Designing a minibinder against THEM4

The target is the bacterial acyl-coenzyme A thioesterase THEM4.

Target sequence: MTLERDNYCFACGKDNPRGLKLDISFDAEKASCEYTVPDDLQGWPKITHGGVISTMLDEMMVWAAAGLQKHVVTAELTIRFKKPLPVGKKISLEARILEDKKRIMTAQAKIFDSKDVYAEASGKLIPA

Starting binder sequence: SEKRSYEMTVDFDDRRYTLTAEIEQLGEDDKVVRLKARDENGRPVLPAFFIFLLLDALGFKFS

In silico complex, binder last:
Amino acid sequence: MTLERDNYCFACGKDNPRGLKLDISFDAEKASCEYTVPDDLQGWPKITHGGVISTMLDEMMVWAAAGLQKHVVTAELTIRFKKPLPVGKKISLEARILEDKKRIMTAQAKIFDSKDVYAEASGKLIPA
Amino acid sequence: SEKRSYEMTVDFDDRRYTLTAEIEQLGEDDKVVRLKARDENGRPVLPAFFIFLLLDALGFKFS
Repeated sequence: MTLERDNYCFACGKDNPRGLKLDISFDAEKASCEYTVPDDLQGWPKITHGGVISTMLDEMMVWAAAGLQKHVVTAELTIRFKKPLPVGKKISLEARILEDKKRIMTAQAKIFDSKDVYAEASGKLIPA
Repeated sequence: SEKRSYEMTVDFDDRRYTLTAEIEQLGEDDKVVRLKARDENGRPVLPAFFIFLLLDALGFKFS
């Protein structure tokens, strides 16, 4: 599978009508995004689908690697679902690279607001 | 805490992938999920589309 950036990415592509449209800011320190999950991405009534949460965390980690000028794919994703995230709620997304080793980067990401952390992730990222 | 493991195969774009999930329940709303995928050559690759499909197939509606 060839990974090429365009505007149709499910997570961050602006032209994908079915996409999440994450607008991600990034630099060498971290990637960050503010987002409100659309109502039609629920799993249980009014609660954000776990797959959506996981996709957002994964994408944030890939963008954190881009801040270090690395093109990566995810080899392993570990997610802790700490608290149900209601759809329609404004949240913050943040990711950082913790270690940059020979063939593996490790990353962290979280979804939170001013009061709660809803989910956390760690990932093993490898060159694309 | 209770750990469970799941494995499935998915055919996508004429390639076969093995997907694994390891789930540990830490509390009523508190769980850890570890996801991996490998293509048919054993290469570790977890495309973003598979994350969504795998969690949906396992019934992770997060409520």

All structures and effects on binding described here are computed predictions, not measurements.

1. Q: How do phenylalanine in place of the binder's Asp29 and methionine in place of its Leu55 change binding? A: They boost predicted binding, and this candidate becomes the current lead. Loop position 29 rests against target Pro84 either way. In the helix, leucine meets only target Gly51, whereas methionine also reaches Gly50 and Phe81. Its longer, flexible chain may fit better over the backbone that glycines leave exposed, though neither edit is tested alone.

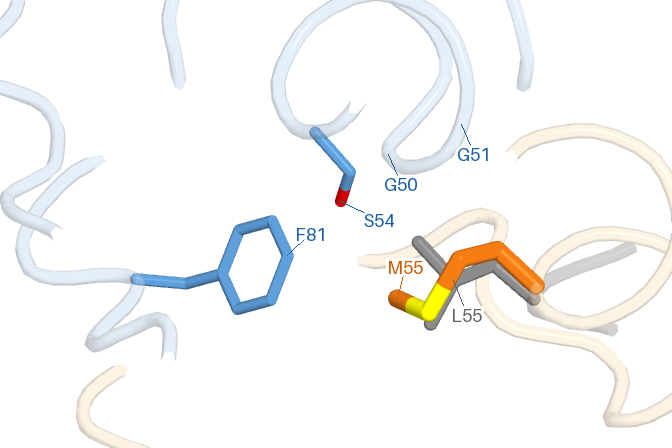
Methionine in place of Leu55, with the old side chain gray, the new one orange, and target Gly50, Gly51, Ser54 and Phe81 blue. The close-ups each come from a single predicted structure, whose polar contacts are dashed; some don't hold up in repeat predictions, and the text doesn't count them.

2. Q: Are glutamines in place of Arg34 and Leu35 enhancing, neutral or detrimental for affinity? A: Severely detrimental, by prediction. In the current lead's third strand, Arg34 forms a salt bridge with target Glu76, while Leu35 lies against target Leu77 and hydrogen-bonds to its backbone. The candidate cannot be placed reliably, so the loss of a charge pair and a hydrophobic contact is only a likely explanation.

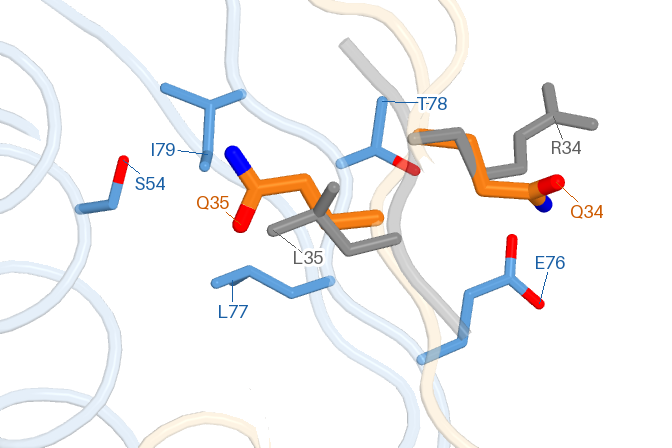
Glutamines in place of Arg34 and Leu35, overlaid on the earlier pose near target Glu76, Leu77 and Ile79.

3. Q: What is the effect on binding of glycine in place of Val33, leucine in place of Val45 and phenylalanine in place of Ala48? A: Negative, as modelled. Gly33 keeps the strand's backbone hydrogen bond to target Ile79 but loses valine's contact with target Phe81. Leu45 gains target Val73, and Phe48 gains target Phe10 and Thr55. These additions may fail to offset a floppier, less well-packed strand.

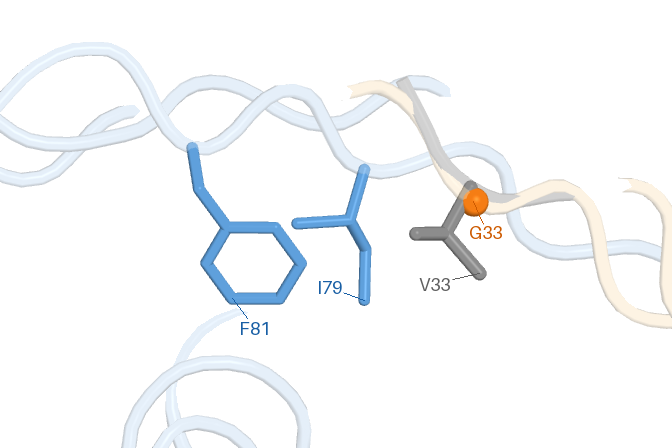
Glycine in place of Val33, beside target Ile79 and Phe81.

4. Q: How do proline in place of Val32, lysine in place of Arg34, alanine in place of Asp56 and phenylalanine in place of Lys61 alter recognition of the target? A: Predicted recognition worsens greatly. No dependable arrangement of the complex emerges. Proline may distort the strand where Val32 meets target Arg80, and alanine cannot make Asp56's hydrogen bond to target His49, but the four edits cannot be separated.

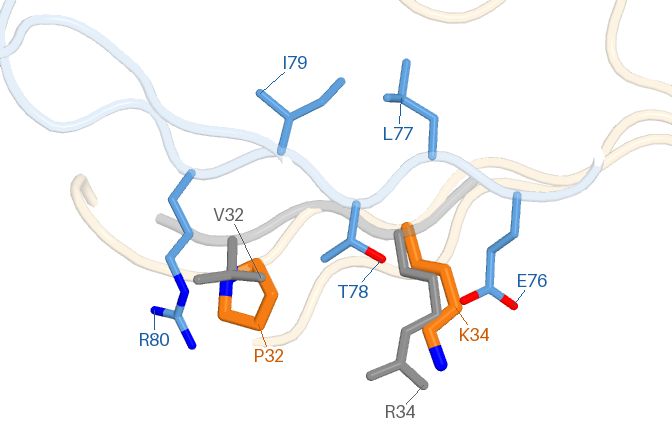
Proline in place of Val32 and lysine in place of Arg34, along target Glu76 to Arg80.

5. Q: Is the candidate with histidines in place of Lys31 and Lys61 worth pursuing? A: Not for binding, which is predicted to stay about the same. His31 retains the backbone hydrogen bond to target Phe81 but stops packing against it. In the terminal loop, His61 picks up target His49. These small shifts may cancel, and the current lead stands.

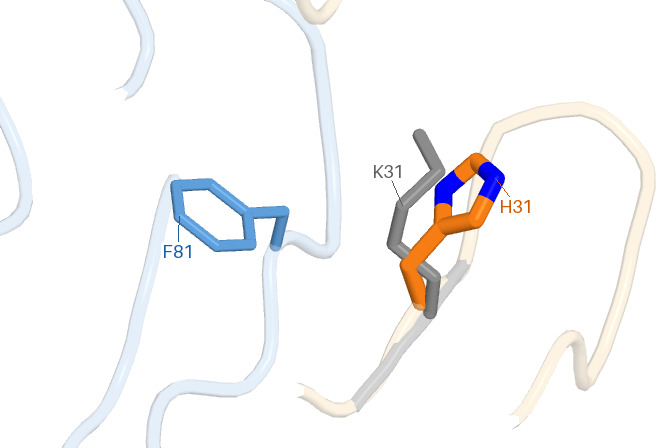
Histidine in place of Lys31, next to target Phe81.

6. Q: Do isoleucine in place of Arg15, phenylalanine in place of Lys31 and tyrosine in place of Phe62 make the binder stickier? A: No, it is modelled as about equally sticky, and the edits are not kept. Position 15 has no lasting target contact, and Tyr62 trades a faint touch on target Phe81 for contact with target Ile47. Phe31 preserves lysine's packing and backbone bond with target Phe81, suggesting that a positive charge is dispensable here.

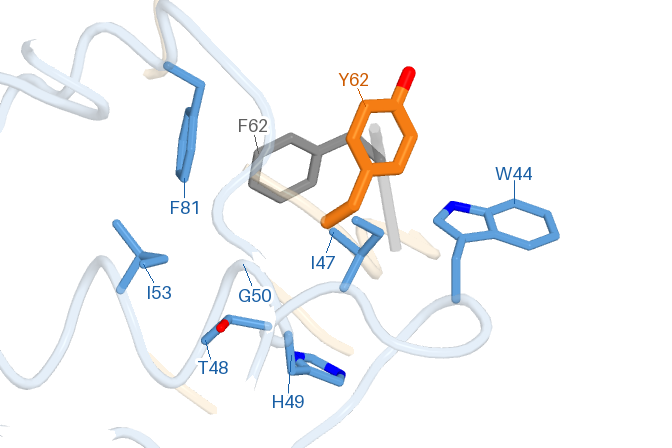
Tyrosine in place of Phe62, among target Trp44, Ile47, Ile53 and Phe81.

7. Q: How do leucine in place of Lys31 and glutamate in place of Ser63 change binding? A: They erode predicted binding. Leu31 keeps only its backbone bond to target Phe81, and binder Phe29 leaves target Pro84. Glu63, like serine, merely grazes the target. Since His31 loses the same packing without an overall penalty, the lost loop contact or an unpartnered charge near target Trp44 and Pro84 seems the likelier cost.

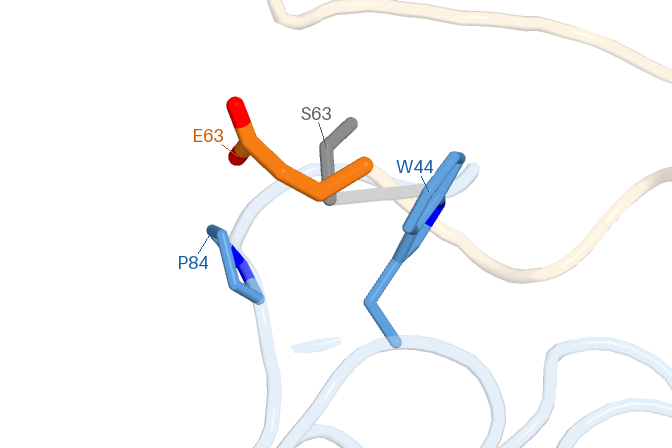
Glutamate in place of Ser63, near target Trp44 and Pro84.

8. Q: Are leucine in place of Ile51, glutamate in place of Phe52, leucine in place of Met55 and tryptophan in place of Phe60 enhancing, neutral or detrimental? A: Detrimental to computed affinity. Leu51 keeps target Asp58 but loses Ser54 and Leu77, Glu52 gives up target Gly51 and Val52, and Leu55 reaches only target Gly51. Trp60 gains a backbone hydrogen bond to target His49 as binder Asp56 loses its own bond there. Thinner hydrophobic packing along the helix probably explains the decline.

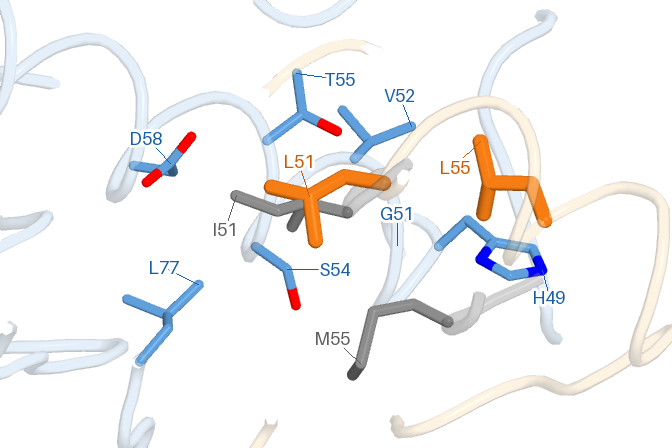
Leucines in place of Ile51 and Met55, with the old binder overlaid on the new pose near target Gly51, Ser54, Asp58 and Leu77.

9. Q: What is the effect on binding of glutamate in place of Leu26 and tyrosine in place of Phe52? A: Negative, in the prediction. Loop residue Glu26 gains a salt bridge with target Arg80, but Tyr52 loses target Val52 while keeping Gly51, and binder Asp56 packs less against target His49. The added hydroxyl may suit this nonpolar patch poorly, and surface salt bridges often contribute little.

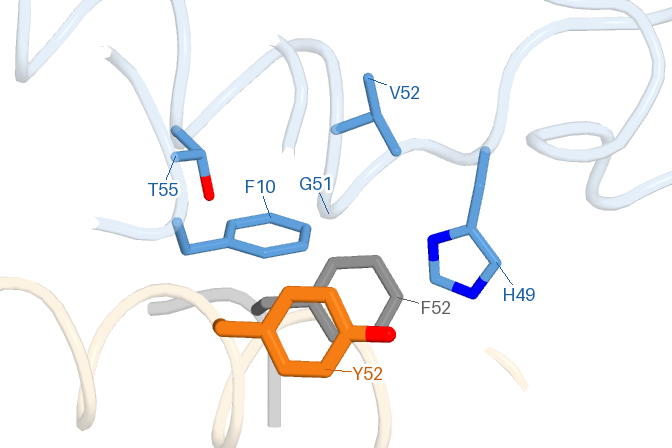
Tyrosine in place of Phe52, beside target Phe10, His49, Gly51 and Val52.

10. Q: How do phenylalanine in place of Leu26, threonine in place of Val32, methionine in place of Phe52 and glycine in place of Phe62 alter recognition? A: Modelled recognition improves, making this the current lead. Phe26 settles against target Arg80 as Thr32 eases away, and Met52 keeps target Gly51. Binder Leu35 gains target Ile79 and binder Lys61 bonds to the backbone of target Gly43, although Asp56 releases target His49. An aromatic ring suits arginine, and glycine may free the tail to adjust, but no edit earns the credit alone.

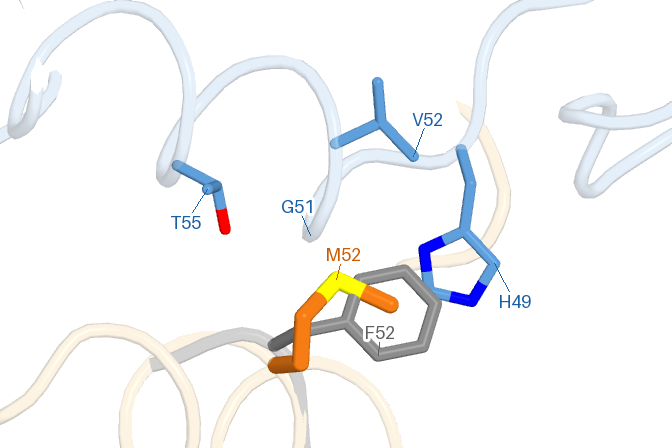
Methionine in place of Phe52, near target His49, Gly51, Val52 and Thr55.

11. Q: Is the candidate with valine in place of Thr9, glutamate in place of Asp30 and threonine in place of Lys36 worth pursuing? A: Yes, it is predicted to bind better and becomes the current lead. Position 30 loses its salt bridge to target Arg80, while neighbouring Phe29 spreads onto target Phe81, Lys82 and Lys83. Thr36 still meets target Glu76, and Val9 has no steady partner. The broader loop contact may help, as may the preference of valine and threonine for strands.

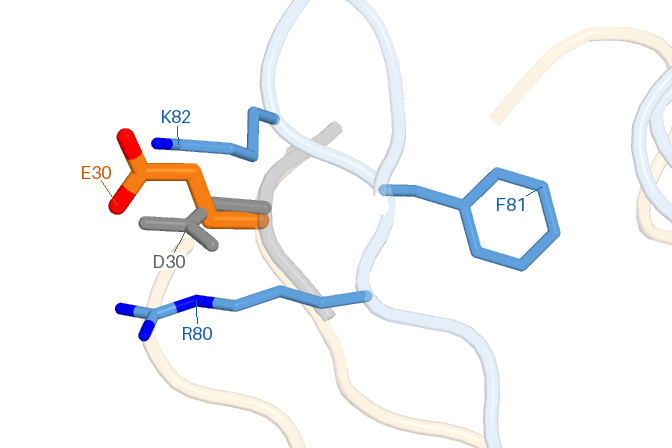
Glutamate in place of Asp30, beside target Arg80, Phe81 and Lys82.

12. Q: Do glutamine in place of Leu46 and histidine in place of Ile51 make the binder stickier? A: No, it is expected to be far less sticky. Loop position 46 shifts to target Val73, losing target Glu76 and a backbone bond with Thr74. His51 hydrogen-bonds to target Ser54 but abandons Asp58 and Leu77. One new polar bond appears to be a poor exchange for two fitted hydrophobic side chains.

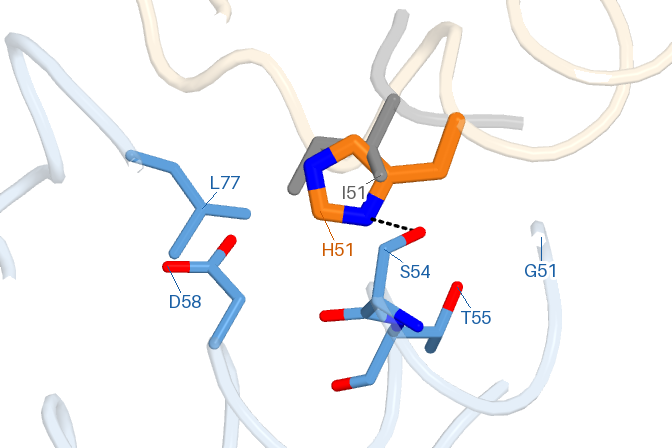
Histidine in place of Ile51, among target Ser54, Asp58 and Leu77.

13. Q: How do leucine in place of Phe29 and glutamine in place of Ala37 change binding? A: They sharply erode predicted binding. In the current lead, Phe29 covers target Phe81 through Pro84, and strand residue Ala37 just brushes target Ala75. Leucine may cover less, or glutamine may crowd the strand, but the candidate's position is too uncertain to tell.

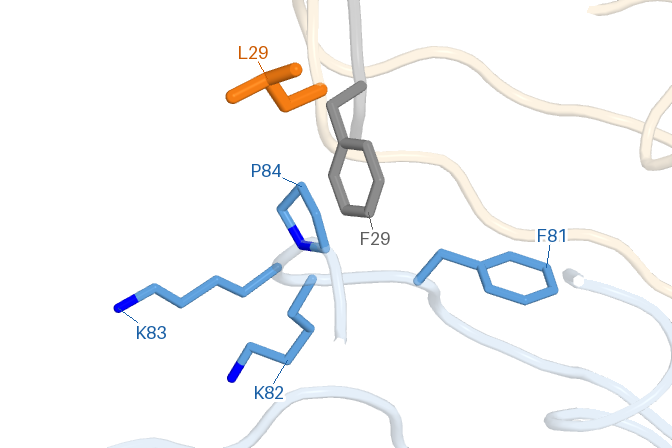
Leucine in place of Phe29, alongside target Phe81 to Pro84.

14. Q: Are histidine in place of Asp56 and glutamine in place of Phe60 enhancing, neutral or detrimental? A: Detrimental to predicted affinity. Helix position 56 only skims target His49 before and after. The tail loses two backbone hydrogen bonds, from position 60 to target Gly50 and from Lys61 to target Trp44. Phe60 may help hold that loop in shape, though the histidine could also contribute to the loss.

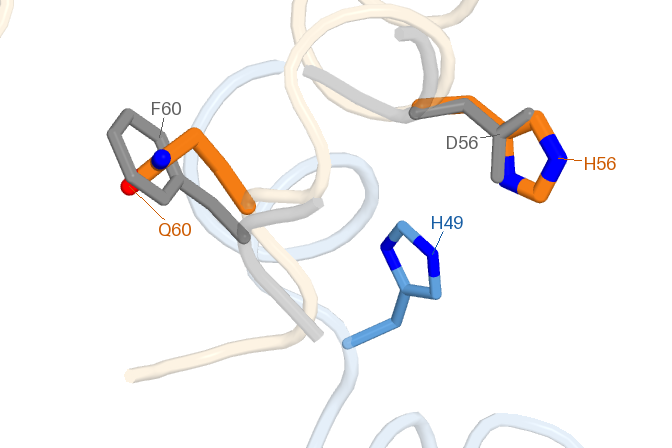
Histidine in place of Asp56 and glutamine in place of Phe60, near target His49.

15. Q: What is the effect on binding of alanine in place of Val45 and glutamine in place of Ser63? A: Positive, as computed, and both edits join the current lead. Position 45 stays in slight contact with target Thr74. Gln63 reaches target Ile53 and Phe81, plausibly because it is longer than serine. Binder Asp56 also regains its hydrogen bond to target His49, while Leu46 loses its backbone bond to target Thr74 and binder Phe29 covers less of the target.

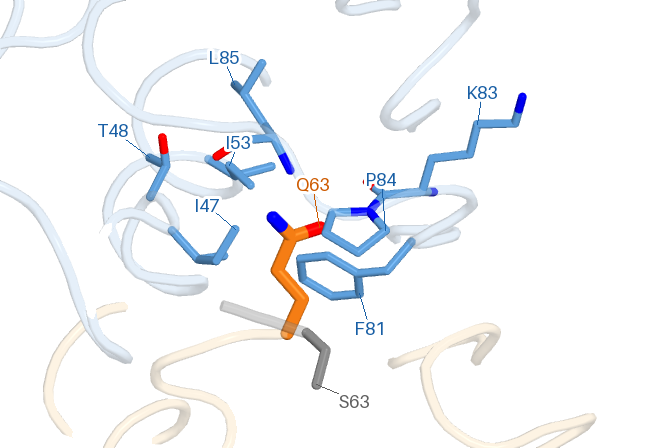
Glutamine in place of Ser63, among target Ile47, Ile53, Phe81 and Pro84.

16. Q: How do leucine in place of Phe49, valine in place of Ala57 and methionine in place of Leu58 alter recognition? A: Predicted recognition worsens greatly. None of these helix positions holds a steady target contact before or after, and the small shifts elsewhere do not explain the drop. The edits may disturb the internal packing that positions the binder's helix.

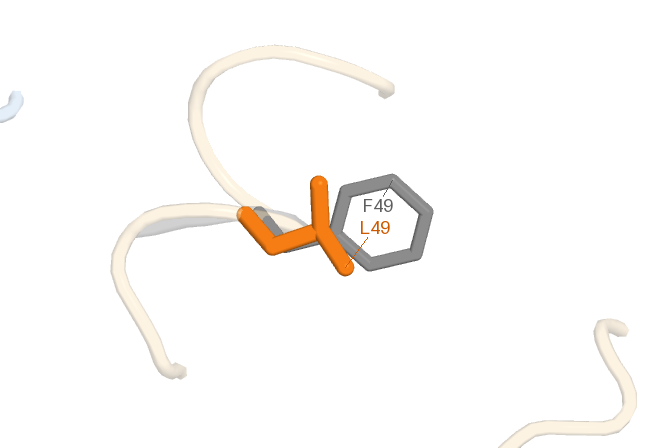
Leucine in place of Phe49, with no target residue close enough to draw.

17. Q: Is the candidate with tyrosine in place of Phe29 and histidine in place of Leu35 worth pursuing? A: No, it is predicted to bind far worse. Tyr29 extends its contact from target Pro84 to Phe81, Lys82 and Lys83. His35 keeps the backbone bond to target Leu77 but loses Ile79, and binder Phe60 loses its bond to target Gly50. Both candidates with a polar residue at 35 fare badly, suggesting a need for hydrophobicity, although neither isolates that edit.

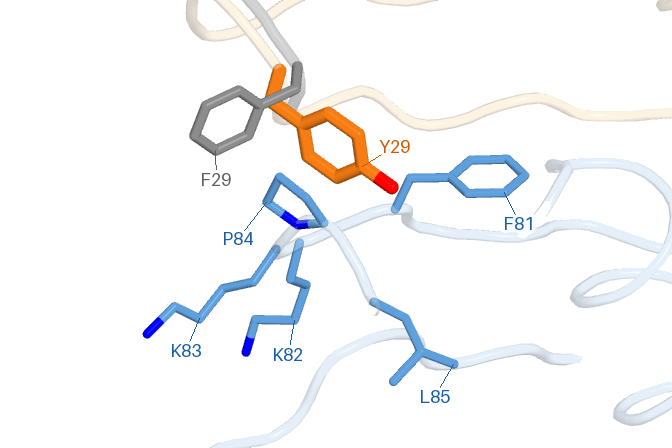
Tyrosine in place of Phe29, alongside target Phe81 to Leu85.

18. Q: Do aspartate in place of Glu2 and methionine in place of Leu58 make the binder stickier? A: No, it is modelled as less sticky. Neither position steadily touches the target, and the one new contact, binder Leu35 against target Leu77, does not explain the result. Met58 appears in two weaker candidates, hinting that leucine supports the fold better.

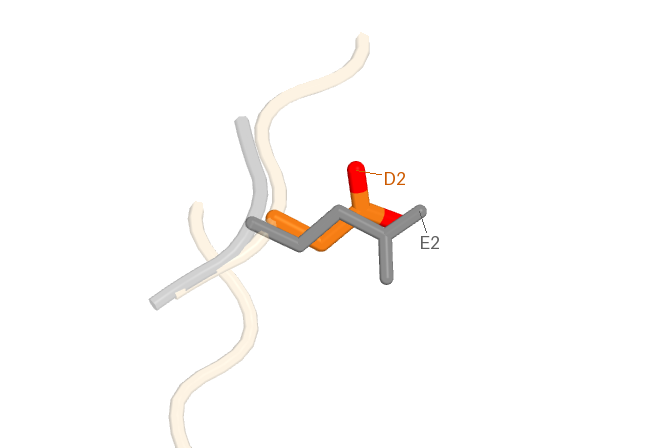
Aspartate in place of Glu2, with no target residue near enough to show.

The best design overall is candidate 15, which also carries the edits of candidates 1, 10 and 11. It is predicted to bind far better than the starting binder, and its interface is modelled with confidence.

Final binder sequence: SEKRSYEMVVDFDDRRYTLTAEIEQFGEFEKTVRLTARDENGRPALPAFFIMLLMDALGFKGQ

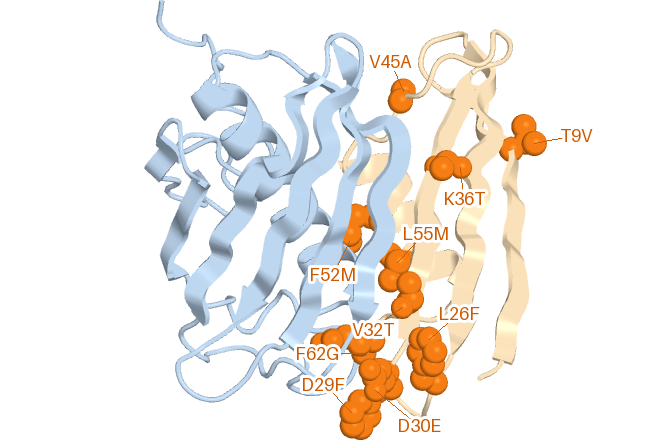
The whole final complex, with the target pale blue, the binder pale orange and side chains that differ from the start as orange spheres.

What does this target want from a binder? The predictions favor a strand that pairs with the target's own, with backbone hydrogen bonds from binder positions 31, 33 and 35 to target Phe81, Ile79 and Leu77. Because edits always come in groups, individual preferences are inferences. Hydrophobic Val33 and Leu35 appear to suit this strand, with Arg34 beside target Glu76, while position 31 accepts several side chains. In the nearby loops, the favored designs have aromatic rings at 26 and 29 and keep Leu46 against target Thr74.

On the helix, the predictions favor nonpolar side chains: Ile51 against target Ser54, Asp58 and Leu77, and flexible Met52 and Met55 over target Gly51. Binder Asp56 adds a hydrogen bond to target His49. The favored tail bonds to target Gly50 through the backbones of Phe60 and Lys61, and ends in a long, neutral Gln63 against target Ile53 and Phe81.

The predictions disfavor glycine or proline in the pairing strand, polar replacements at binder positions 35, 46, 51, 52 and 60, and a negative side chain at 63. They also argue for leaving binder Phe49, Ala57 and Leu58 alone, even though these make no steady contact with the target.